# Antibody changes against the protease Prp

The target is the ribosomal processing cysteine protease Prp from Erysipelothrix sp.

Target sequence: MVKVEVNQNKNRIVSIHISGHAYSADPGFDLVCAAVSSIGVGTLNALDELAHDDYDLVLIESDDPVIEIKEKNSNSVGNIVLETMLIQLKTLQESHPEHITIHTRR

Starting antibody Fv, with VH and VL each numbered sequentially: VH: EVQLQESGPSLVKPSQTLSLTCSVTGDSIRSSSWSWIRKFPGNKLEYMGYIRIDGNTNYHPSLKSRISITRDTSKNQHYLQLSSVTTEDTATYYCANSYGRYWGEGTLVTVSA VL: DIVLTQSPATLSVTPGDSVSLSCRASQSVGSSLHWYQQKSHESPRLLIKYANQLESGIPSRFSGSGSGTDFTLSINSVETEDFGMYFCQQHLSTPWTFGGGTKLEIK

Modelled complex:
């Protein structure tokens, strides 16, 4: 099960944490893991290019993979990038509810 | 503060491999993408390539068969290797972060017999 | 490759003058155009990113404008520390390329 933890402050995303996207040899789940990794790594690279100074960016590539983004400073471009990431993850969850969960904390 | 410092030989013979190290202090190389740029005699700048957060690389097409950019996150260093050098590779070599805010001091590498 | 053509090659001015440096791209780069300063024996310094965004720590006398193929770096009231080389760089399409530079020198 891929787990997405979202922290918000007054409708602004301040962090996203993704875990559990390790391949398991289940083709349905592995497809979701590949999609999650693509969305997450793409977002890390976008924030690094467009808003580097305002985010802490973490990629752990292991048997227990992690993608983590934490806001350091308010950045309007970076916030749009994160909102886009969340929309993409929700889109994936709506198609594969058995493989990915999204928890939003306010 | 973020600081970058190039190190390596200042003189390389033709047909050898140029190897340079960029040492980074004040930030983790794991959290950004890193680039190599060179300045030829006559003030021409060339973006040689970069390595992204995920380890993917992009290289200038004219260098693709000869260039390698790698990193060691435990040493907080990234590296340039350029094989089969000629006198046309004589330049000042800079490491930088990929969006150009932080630059090393540059190191002159001369390729000469 | 996207070719960036900078003009003039050399610009001779007196401190206090206001100047404009041109960068023209061989095809549209949108707003993905950056400006650097490089003084003798120094590394390049980022001045303007994405055509018109002033980098943190850069004096407000520097500004950028343009989009697509035609870009301008403006320096309002040139100071003595501003003399040196100026390069534009496109960041839209790999390979990322630099212009040939404009030398700003004292008249």
């Amino acid at each position: 099960m891929v787990k997405v933890e979202v922290n918000q402050n007054k409708n602004r995303i301040v962090s996203i944490h993704i875990s559990g996207h390790a391949y398991s040899a289940d083709p349905g789940f592995d497809l979701v893991c590949a999609a999650v990794s693509s969305i997450g790594v793409g977002t890390l690279n976008a924030l690094d290019e467009l808003a580097h100074d305002d985010y802490d960016l973490v990629l752990i590539e292991s048997d227990d993979p992690v993608i983590e983004i934490k806001e350091k400073n308010s950045n309007s471009v970076g916030n749009i990038v994160l909102e886009t990431m969340l929309i993409q993850l929700k889109t994936l969850q709506e198609s594969h509810p058995e493989h990915i969960t999204i928890h939003t904390r306010r | 503060e973020v600081q970058l410092q190039e190190s390596g030989p200042s003189l390389v013979k033709p047909s050898q491999t140029l190897s340079l190290t960029c040492s980074v202090t004040g930030d983790s190389i794991r959290s950004s993408s890193w680039s190599w740029i060179r300045k030829f005699p006559g003030n021409k700048l060339e973006y040689m390539g970069y390595i992204r957060i995920d380890g993917n690389t992009n290289y200038h097409p004219s260098l693709k068969s000869r260039i390698s950019i790698t990193r060691d996150t435990s040493k907080n260093q990234h590296y340039l290797q350029l094989s089969s050098v000629t006198t046309e590779d004589t330049a000042t070599y800079y490491c930088a972060n990929s969006y150009g805010r932080y630059w090393g001091e540059g190191t002159l590498v001369t390729v000469s017999a | 490759d996207i070719v960036l053509t900078q003009s003039p090659a050399t610009l001779s001015v007196t401190p206090g003058d206001s100047v404009s440096l041109s960068c023209r791209a061989s095809q549209s780069v949108g707003s993905s155009l950056h400006w650097y300063q490089q003084k003798s024996h120094e590394s390049p310094r980022l001045l303007i990113k994405y055509a018109n965004q002033l980098e943190s720590g850069i004096p407000s006398r520097f500004s950028g404008s343009g989009s697509g193929t035609d870009f301008t770096l403006s320096i309002n009231s040139v100071e003595t520390e501003d003399f040196g080389m100026y390069f534009c760089q496109q960041h839209l399409s790999t390979p990322w390329t630099f212009g040939g530079g404009t030398k700003l020198e004292i008249k």

Every structure and outcome here is a computed prediction, with nothing measured in a laboratory.

## VH Ser31Tyr, Ile53Leu and Tyr99Phe

If I give VH tyrosine in place of Ser31, leucine in place of Ile53 and phenylalanine in place of Tyr99, does predicted binding go down?

Yes, it drops sharply, so the starting design remains the template, the best design so far. There, VH Ser31 grazes the target, VH Ile53 rests against target Leu44, Asp48 and Leu59, and VH Tyr99 against target His52. The candidate cannot be placed reliably, and no single change can be blamed.

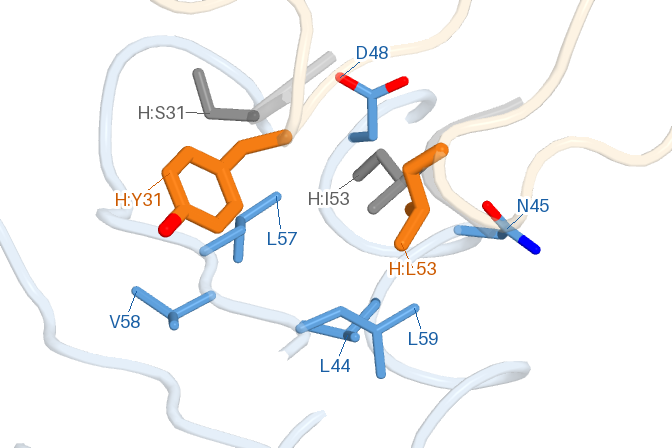
VH Leu53 and Tyr31 are overlaid on the template's pose near target Leu44, Asp48 and Leu59, with old side chains gray, new ones orange and target residues blue. In every panel, a dashed line is a polar contact in that particular model; the text follows the consensus of the predictions, so the two can differ.

## VH Ser32Ile and Ile53Lys, VL Tyr50Trp

Do isoleucine in place of VH Ser32, lysine in place of VH Ile53 and tryptophan in place of VL Tyr50 improve binding?

No, predicted binding is far worse. In the template, which stays, VH Ser32 hydrogen-bonds to target Asp48 and VL Tyr50 lies against target Leu50. Lysine's charge may suit the target leucines around VH position 53 poorly, but there is no dependable pose to check.

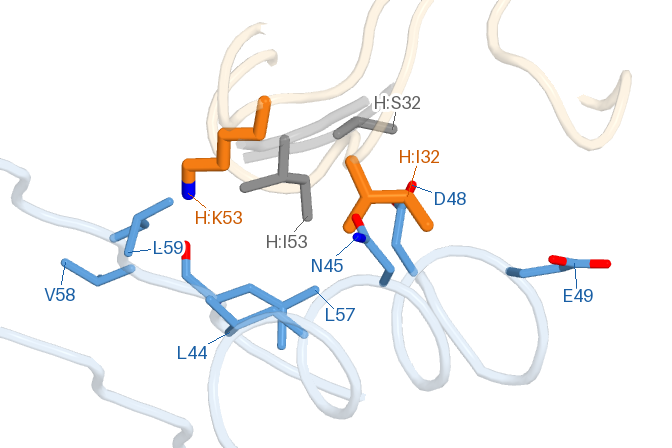
VH Lys53 and Ile32 are overlaid on the template's pose near target Leu44, Asp48 and Leu59.

## VH Arg30Met and Ser31His

Briefly: methionine in place of VH Arg30, histidine in place of VH Ser31, and binding?

They severely impair predicted binding and are dropped. In the template, VH Arg30 has no steady target contact, while VH Ser31 brushes target Asp48, His52 and Leu57. Histidine might crowd that spot, but the candidate's placement is uncertain and these light contacts do not explain the loss.

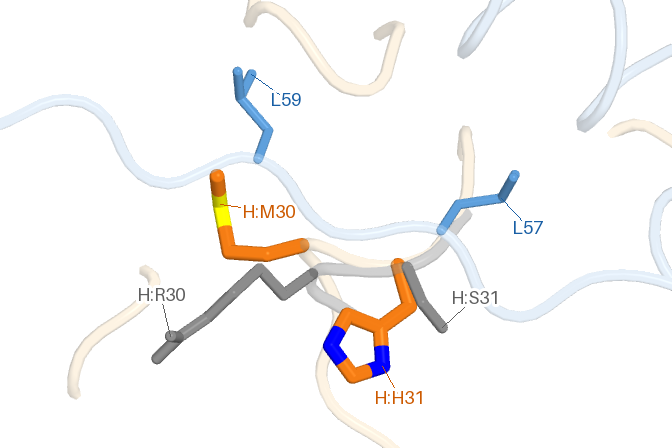
VH His31 and Met30 appear with target Leu57 and Leu59.

## VH Arg30Lys and Asp54Asn

Is lysine in place of VH Arg30, with asparagine in place of VH Asp54, beneficial, detrimental or neutral?

Beneficial, by prediction, and this candidate becomes the template. VH position 30 still has no steady target partner, and VH Asn54 meets target Val41 as the aspartate does. Elsewhere, VH Asp27 gains a hydrogen bond to target His52. A neutral amide may sit more comfortably beside valine on an acidic surface, though neither change is tested alone.

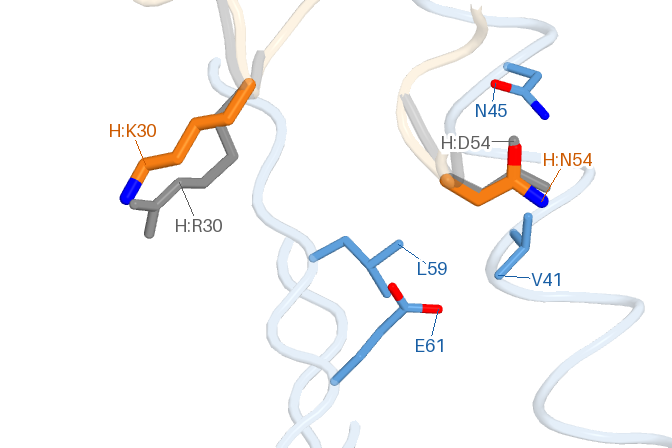
VH Asn54 and Lys30 appear with target Val41, Asn45, Leu59 and Glu61.

## VH Ser32His and Ile53Lys, VL Tyr50Asn

Do histidine in place of VH Ser32, lysine in place of VH Ile53 and asparagine in place of VL Tyr50 damage binding?

They do; modelled binding suffers badly, and the template stands. Its VH Ile53 nestles among target Leu44, Asp48, Leu57 and Leu59, while VH Ser32 and VL Tyr50 hydrogen-bond to target Asp48 and Glu49, respectively. Disturbing all three sites plausibly explains why no clear pose emerges.

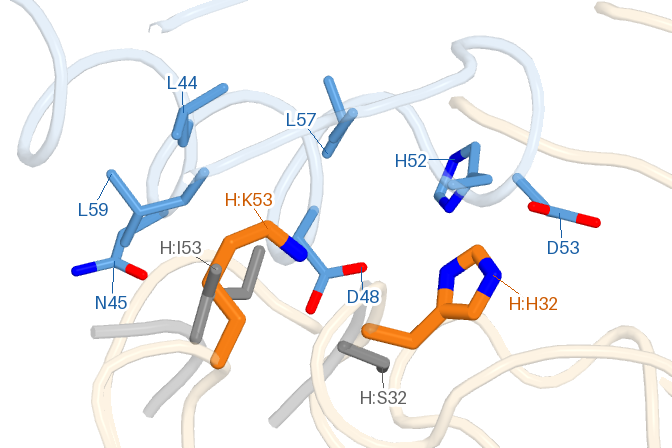
VH Lys53 and His32 appear with target Leu44, Asp48, His52 and Leu57.

## VH Ser33Gln and Asn54Leu, VL His91Arg

Would ordering glutamine in place of VH Ser33, leucine in place of VH Asn54 and arginine in place of VL His91 give me a better binder?

No, a much worse one is expected, so the template stays. Its VH Ser33 hydrogen-bonds to target Asp48 through both backbone and side chain, and VL His91 bonds to target Glu49. Longer side chains may not fit these close contacts, although the candidate's position is unresolved.

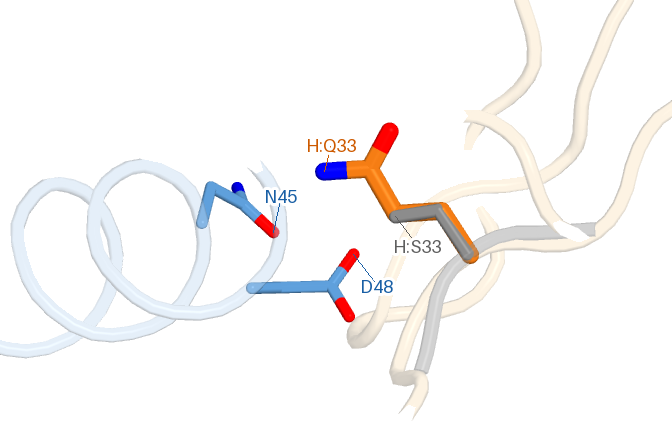
VH Gln33 is overlaid on the template's pose near target Asn45 and Asp48.

## VH Ser33Asn and Arg52Lys

If I introduce asparagine in place of VH Ser33 and lysine in place of VH Arg52, does predicted binding go down?

Yes, steeply, and neither is kept. The template's VH Arg52 lies along target Asn45 and forms a salt bridge with target Glu49. Lysine keeps the charge but lacks arginine's broad, flat tip, while asparagine adds bulk beside target Asp48. Either could account for the lack of a reliable pose.

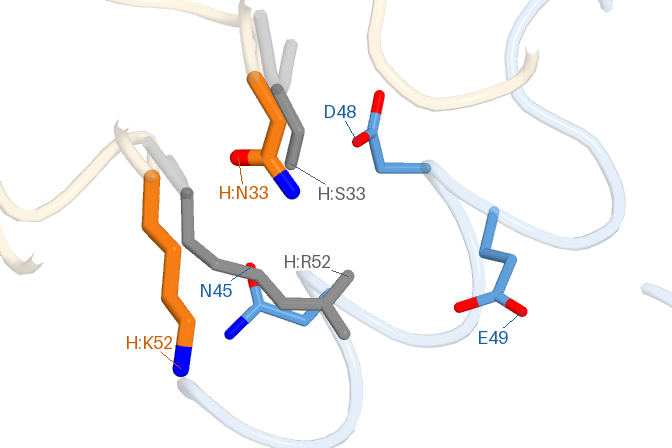
VH Asn33 and Lys52 are overlaid on the template's pose near target Asn45, Asp48 and Glu49.

## VH Ser33Phe, VL His91Arg

Do phenylalanine in place of VH Ser33 and arginine in place of VL His91 improve binding?

No, they make predicted binding far worse, leaving the template unchanged. Phenylalanine cannot supply serine's side-chain hydrogen bond to target Asp48, and its ring may push the backbone away. With no trustworthy pose, disruption of the bond from VL His91 to target Glu49 also remains possible.

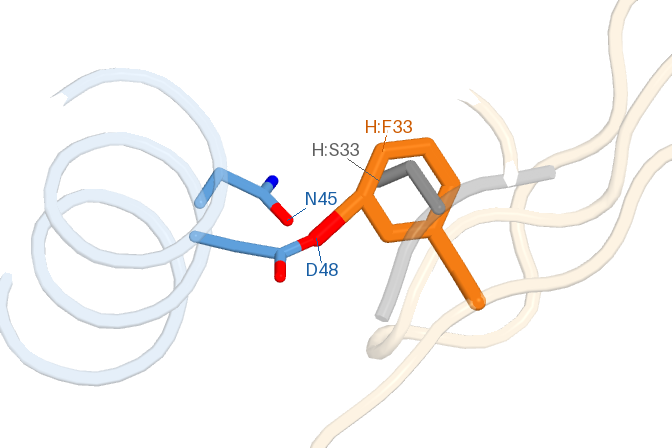
VH Phe33 appears with target Asn45 and Asp48.

## VH Arg52Asn, VL His91Arg

Briefly: asparagine in place of VH Arg52, arginine in place of VL His91, and binding?

They greatly impair computed binding and are discarded. Short, neutral asparagine cannot form the salt bridge to target Glu49. Adding arginine on VL near that glutamate apparently fails to compensate, and no convincing pose results.

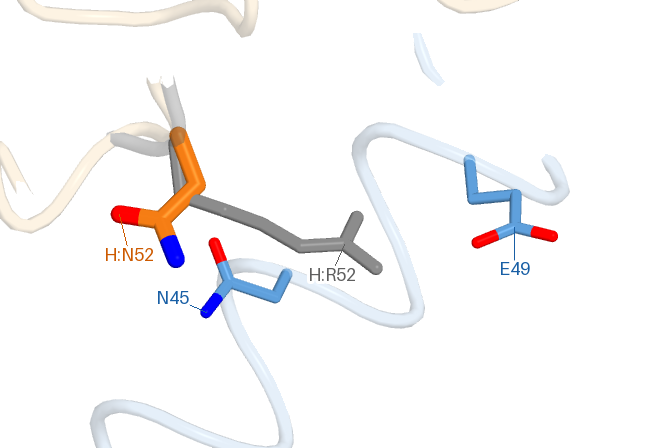
VH Asn52 is overlaid on the template's pose near target Asn45 and Glu49.

## VH Arg52Gln, Ile53Lys and Asn54Arg

Which word fits glutamine in place of Arg52, lysine in place of Ile53 and arginine in place of Asn54, all in VH: beneficial, detrimental or neutral?

Strongly detrimental, by prediction, so the template holds. The changes remove the charge paired with target Glu49 and add charges at positions facing the target's leucines and Val41. The candidate has no settled pose, but its result suggests that positive charge needs careful placement even on an acidic target.

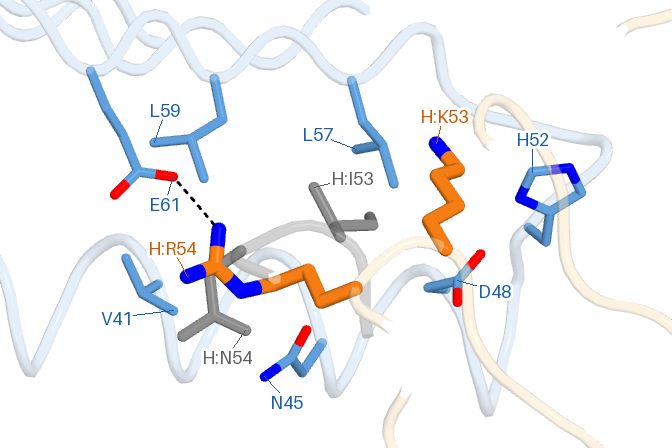
VH Lys53 and Arg54 appear with target Val41, Asp48, Leu59 and Glu61.

## VH Ser32Ala and Ser33Gly

Do alanine in place of VH Ser32 and glycine in place of VH Ser33 damage binding?

They don't; predicted binding improves, and both enter the template. The serines' side-chain hydrogen bonds to target Asp48 disappear, but VH Gly33 keeps the backbone bond. VH Ser98 now bonds to that aspartate, and the backbone of VH Ile53 to target Asn45, while VL Tyr50 and His91 lose their bonds to target Glu49. Smaller side chains may let VH settle more snugly against the target helix.

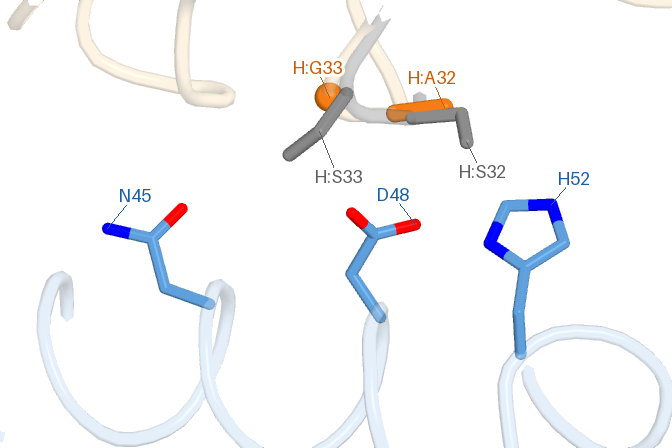
VH Gly33 and Ala32 appear with target Asn45, Asp48 and His52.

## VH Ser31Val, Gly33Asp and Tyr99Thr

Would ordering VH with valine in place of Ser31, aspartate in place of Gly33 and threonine in place of Tyr99 give me a better binder?

No, a far worse one is predicted, and the template stays. Its VH Tyr99 leans on target Glu49 and His52 and hydrogen-bonds to target Asp53, a span threonine probably cannot cover. The new aspartate may also repel target Asp48, though no reliable pose confirms either idea.

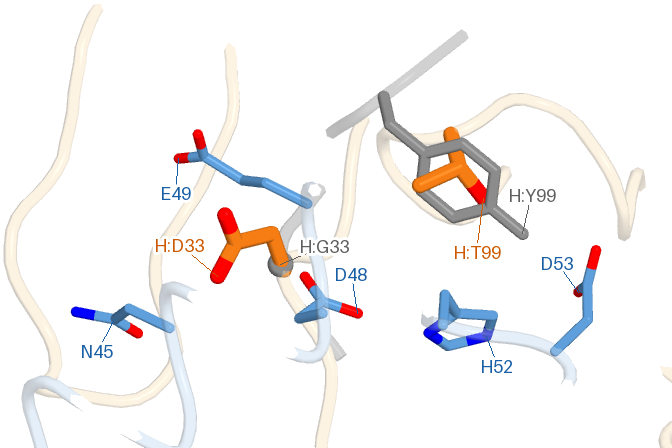
VH Thr99 and Asp33 appear with target Asp48, Glu49, His52 and Asp53.

## VH Asp27Tyr and Gly33His

If I introduce tyrosine in place of VH Asp27 and histidine in place of VH Gly33, does predicted binding go down?

Yes, it drops heavily, so neither carries forward. The template's hydrogen bonds from these positions, to target His52 and Asp48 respectively, are both put at risk. The candidate's placement is unclear, but crowding would fit the losses with every other enlargement at VH position 33.

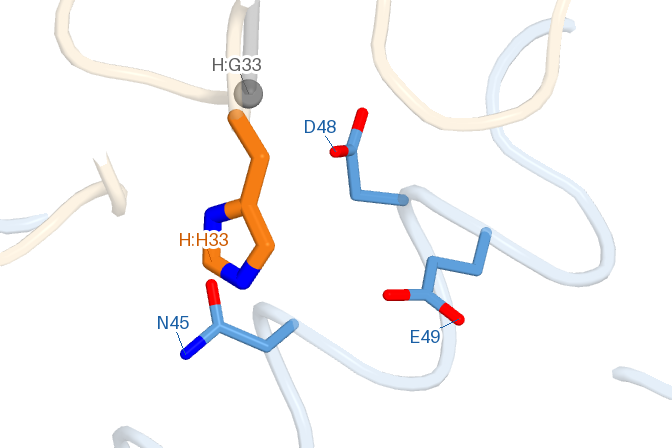
VH His33 is overlaid on the template's pose near target Asn45, Asp48 and Glu49.

## VH Ser31Ile, Ile53Leu and Tyr99Leu

In VH, do isoleucine in place of Ser31 and leucine in place of both Ile53 and Tyr99 improve binding?

No, modelled binding is much worse, and the template is retained. VH Leu53 preserves isoleucine's contacts, and VH Ile31 only skims target Leu57 and Leu59. VH Leu99 merely grazes target Glu49, losing tyrosine's contacts with target His52 and Asp53. VH Asp27 also loses its bond to target His52, although VH Arg101 gains contact with target Asp53. The missing tyrosine is a plausible cause, but is not isolated.

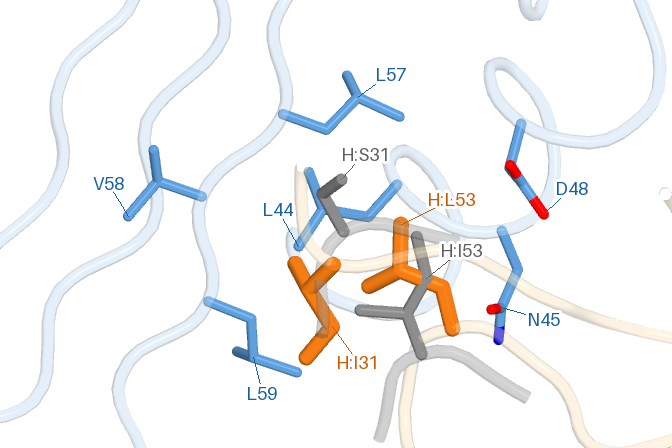
VH Leu53 and Ile31 appear with target Leu44, Asp48, Leu57 and Leu59.

## VH Ile29Val, VL Glu55Leu and Leu92Phe

Briefly: valine in place of VH Ile29, leucine in place of VL Glu55, phenylalanine in place of VL Leu92, and binding?

They improve predicted binding and join the template. None of the new residues touches the target steadily. However, the old VL Glu55 sits near the similarly negative target Asp53, so leucine may relieve repulsion. The other two changes could also contribute.

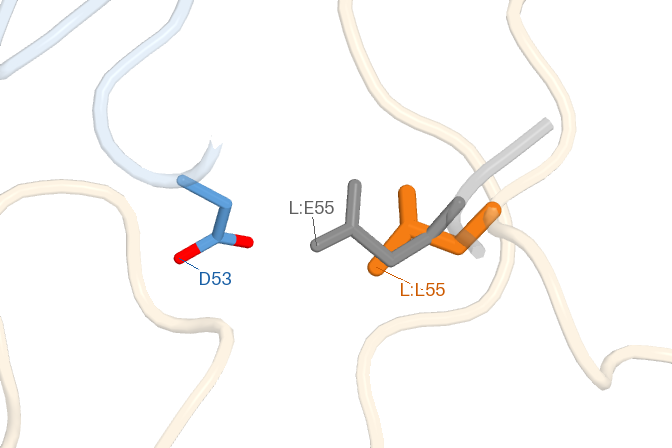
VL Leu55 appears with target Asp53.

## What the predictions favor

This last candidate is the best overall, with predicted binding far better than at the start and a moderately confident interface. It carries VH Val29, Lys30, Ala32, Gly33 and Asn54, plus VL Leu55 and Phe92.

Final sequence: VH: EVQLQESGPSLVKPSQTLSLTCSVTGDSVKSAGWSWIRKFPGNKLEYMGYIRINGNTNYHPSLKSRISITRDTSKNQHYLQLSSVTTEDTATYYCANSYGRYWGEGTLVTVSA VL: DIVLTQSPATLSVTPGDSVSLSCRASQSVGSSLHWYQQKSHESPRLLIKYANQLLSGIPSRFSGSGSGTDFTLSINSVETEDFGMYFCQQHFSTPWTFGGGTKLEIK

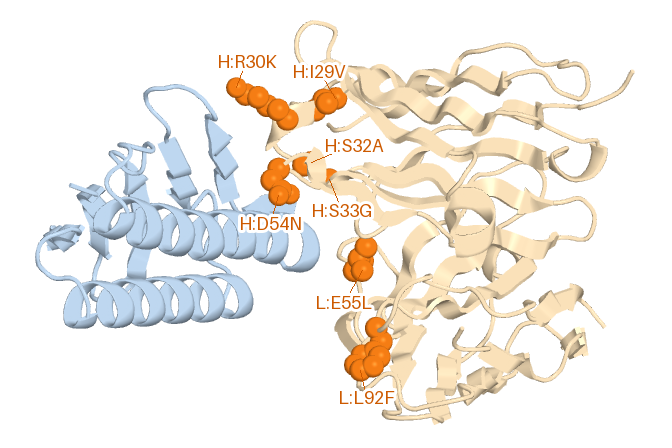
The whole final complex shows the target in pale blue, the binder in pale orange and side chains that differ from the start as orange spheres.

Because every change is tested in combination, preferences at single positions are inferences. The predictions favor small residues at VH positions 32 and 33, with the backbone of VH Gly33 and nearby VH Ser98 bonding to target Asp48. They favor hydrophobic VH Ile53 among target Leu44, Leu57 and Leu59, neutral VH Asn54 against target Val41 and bonded to Asn45, and small, polar VH Ser31 bonded to the backbone of target Leu57.

Along the target helix, VH Arg52 and Arg101 pair with target Glu49 and Asp53. VH Tyr99 supplies a ring and hydroxyl spanning target Glu49, His52 and Asp53, while VH Asp27 bonds to that histidine. The rings of VL Tyr50 and His91 cover target Leu50 and Glu49.

The predictions argue against bulk at VH positions 31 to 33, lysine at VH position 53, arginine at VL position 91, replacement of VH Arg52 or Tyr99, and negative charge facing target Asp53.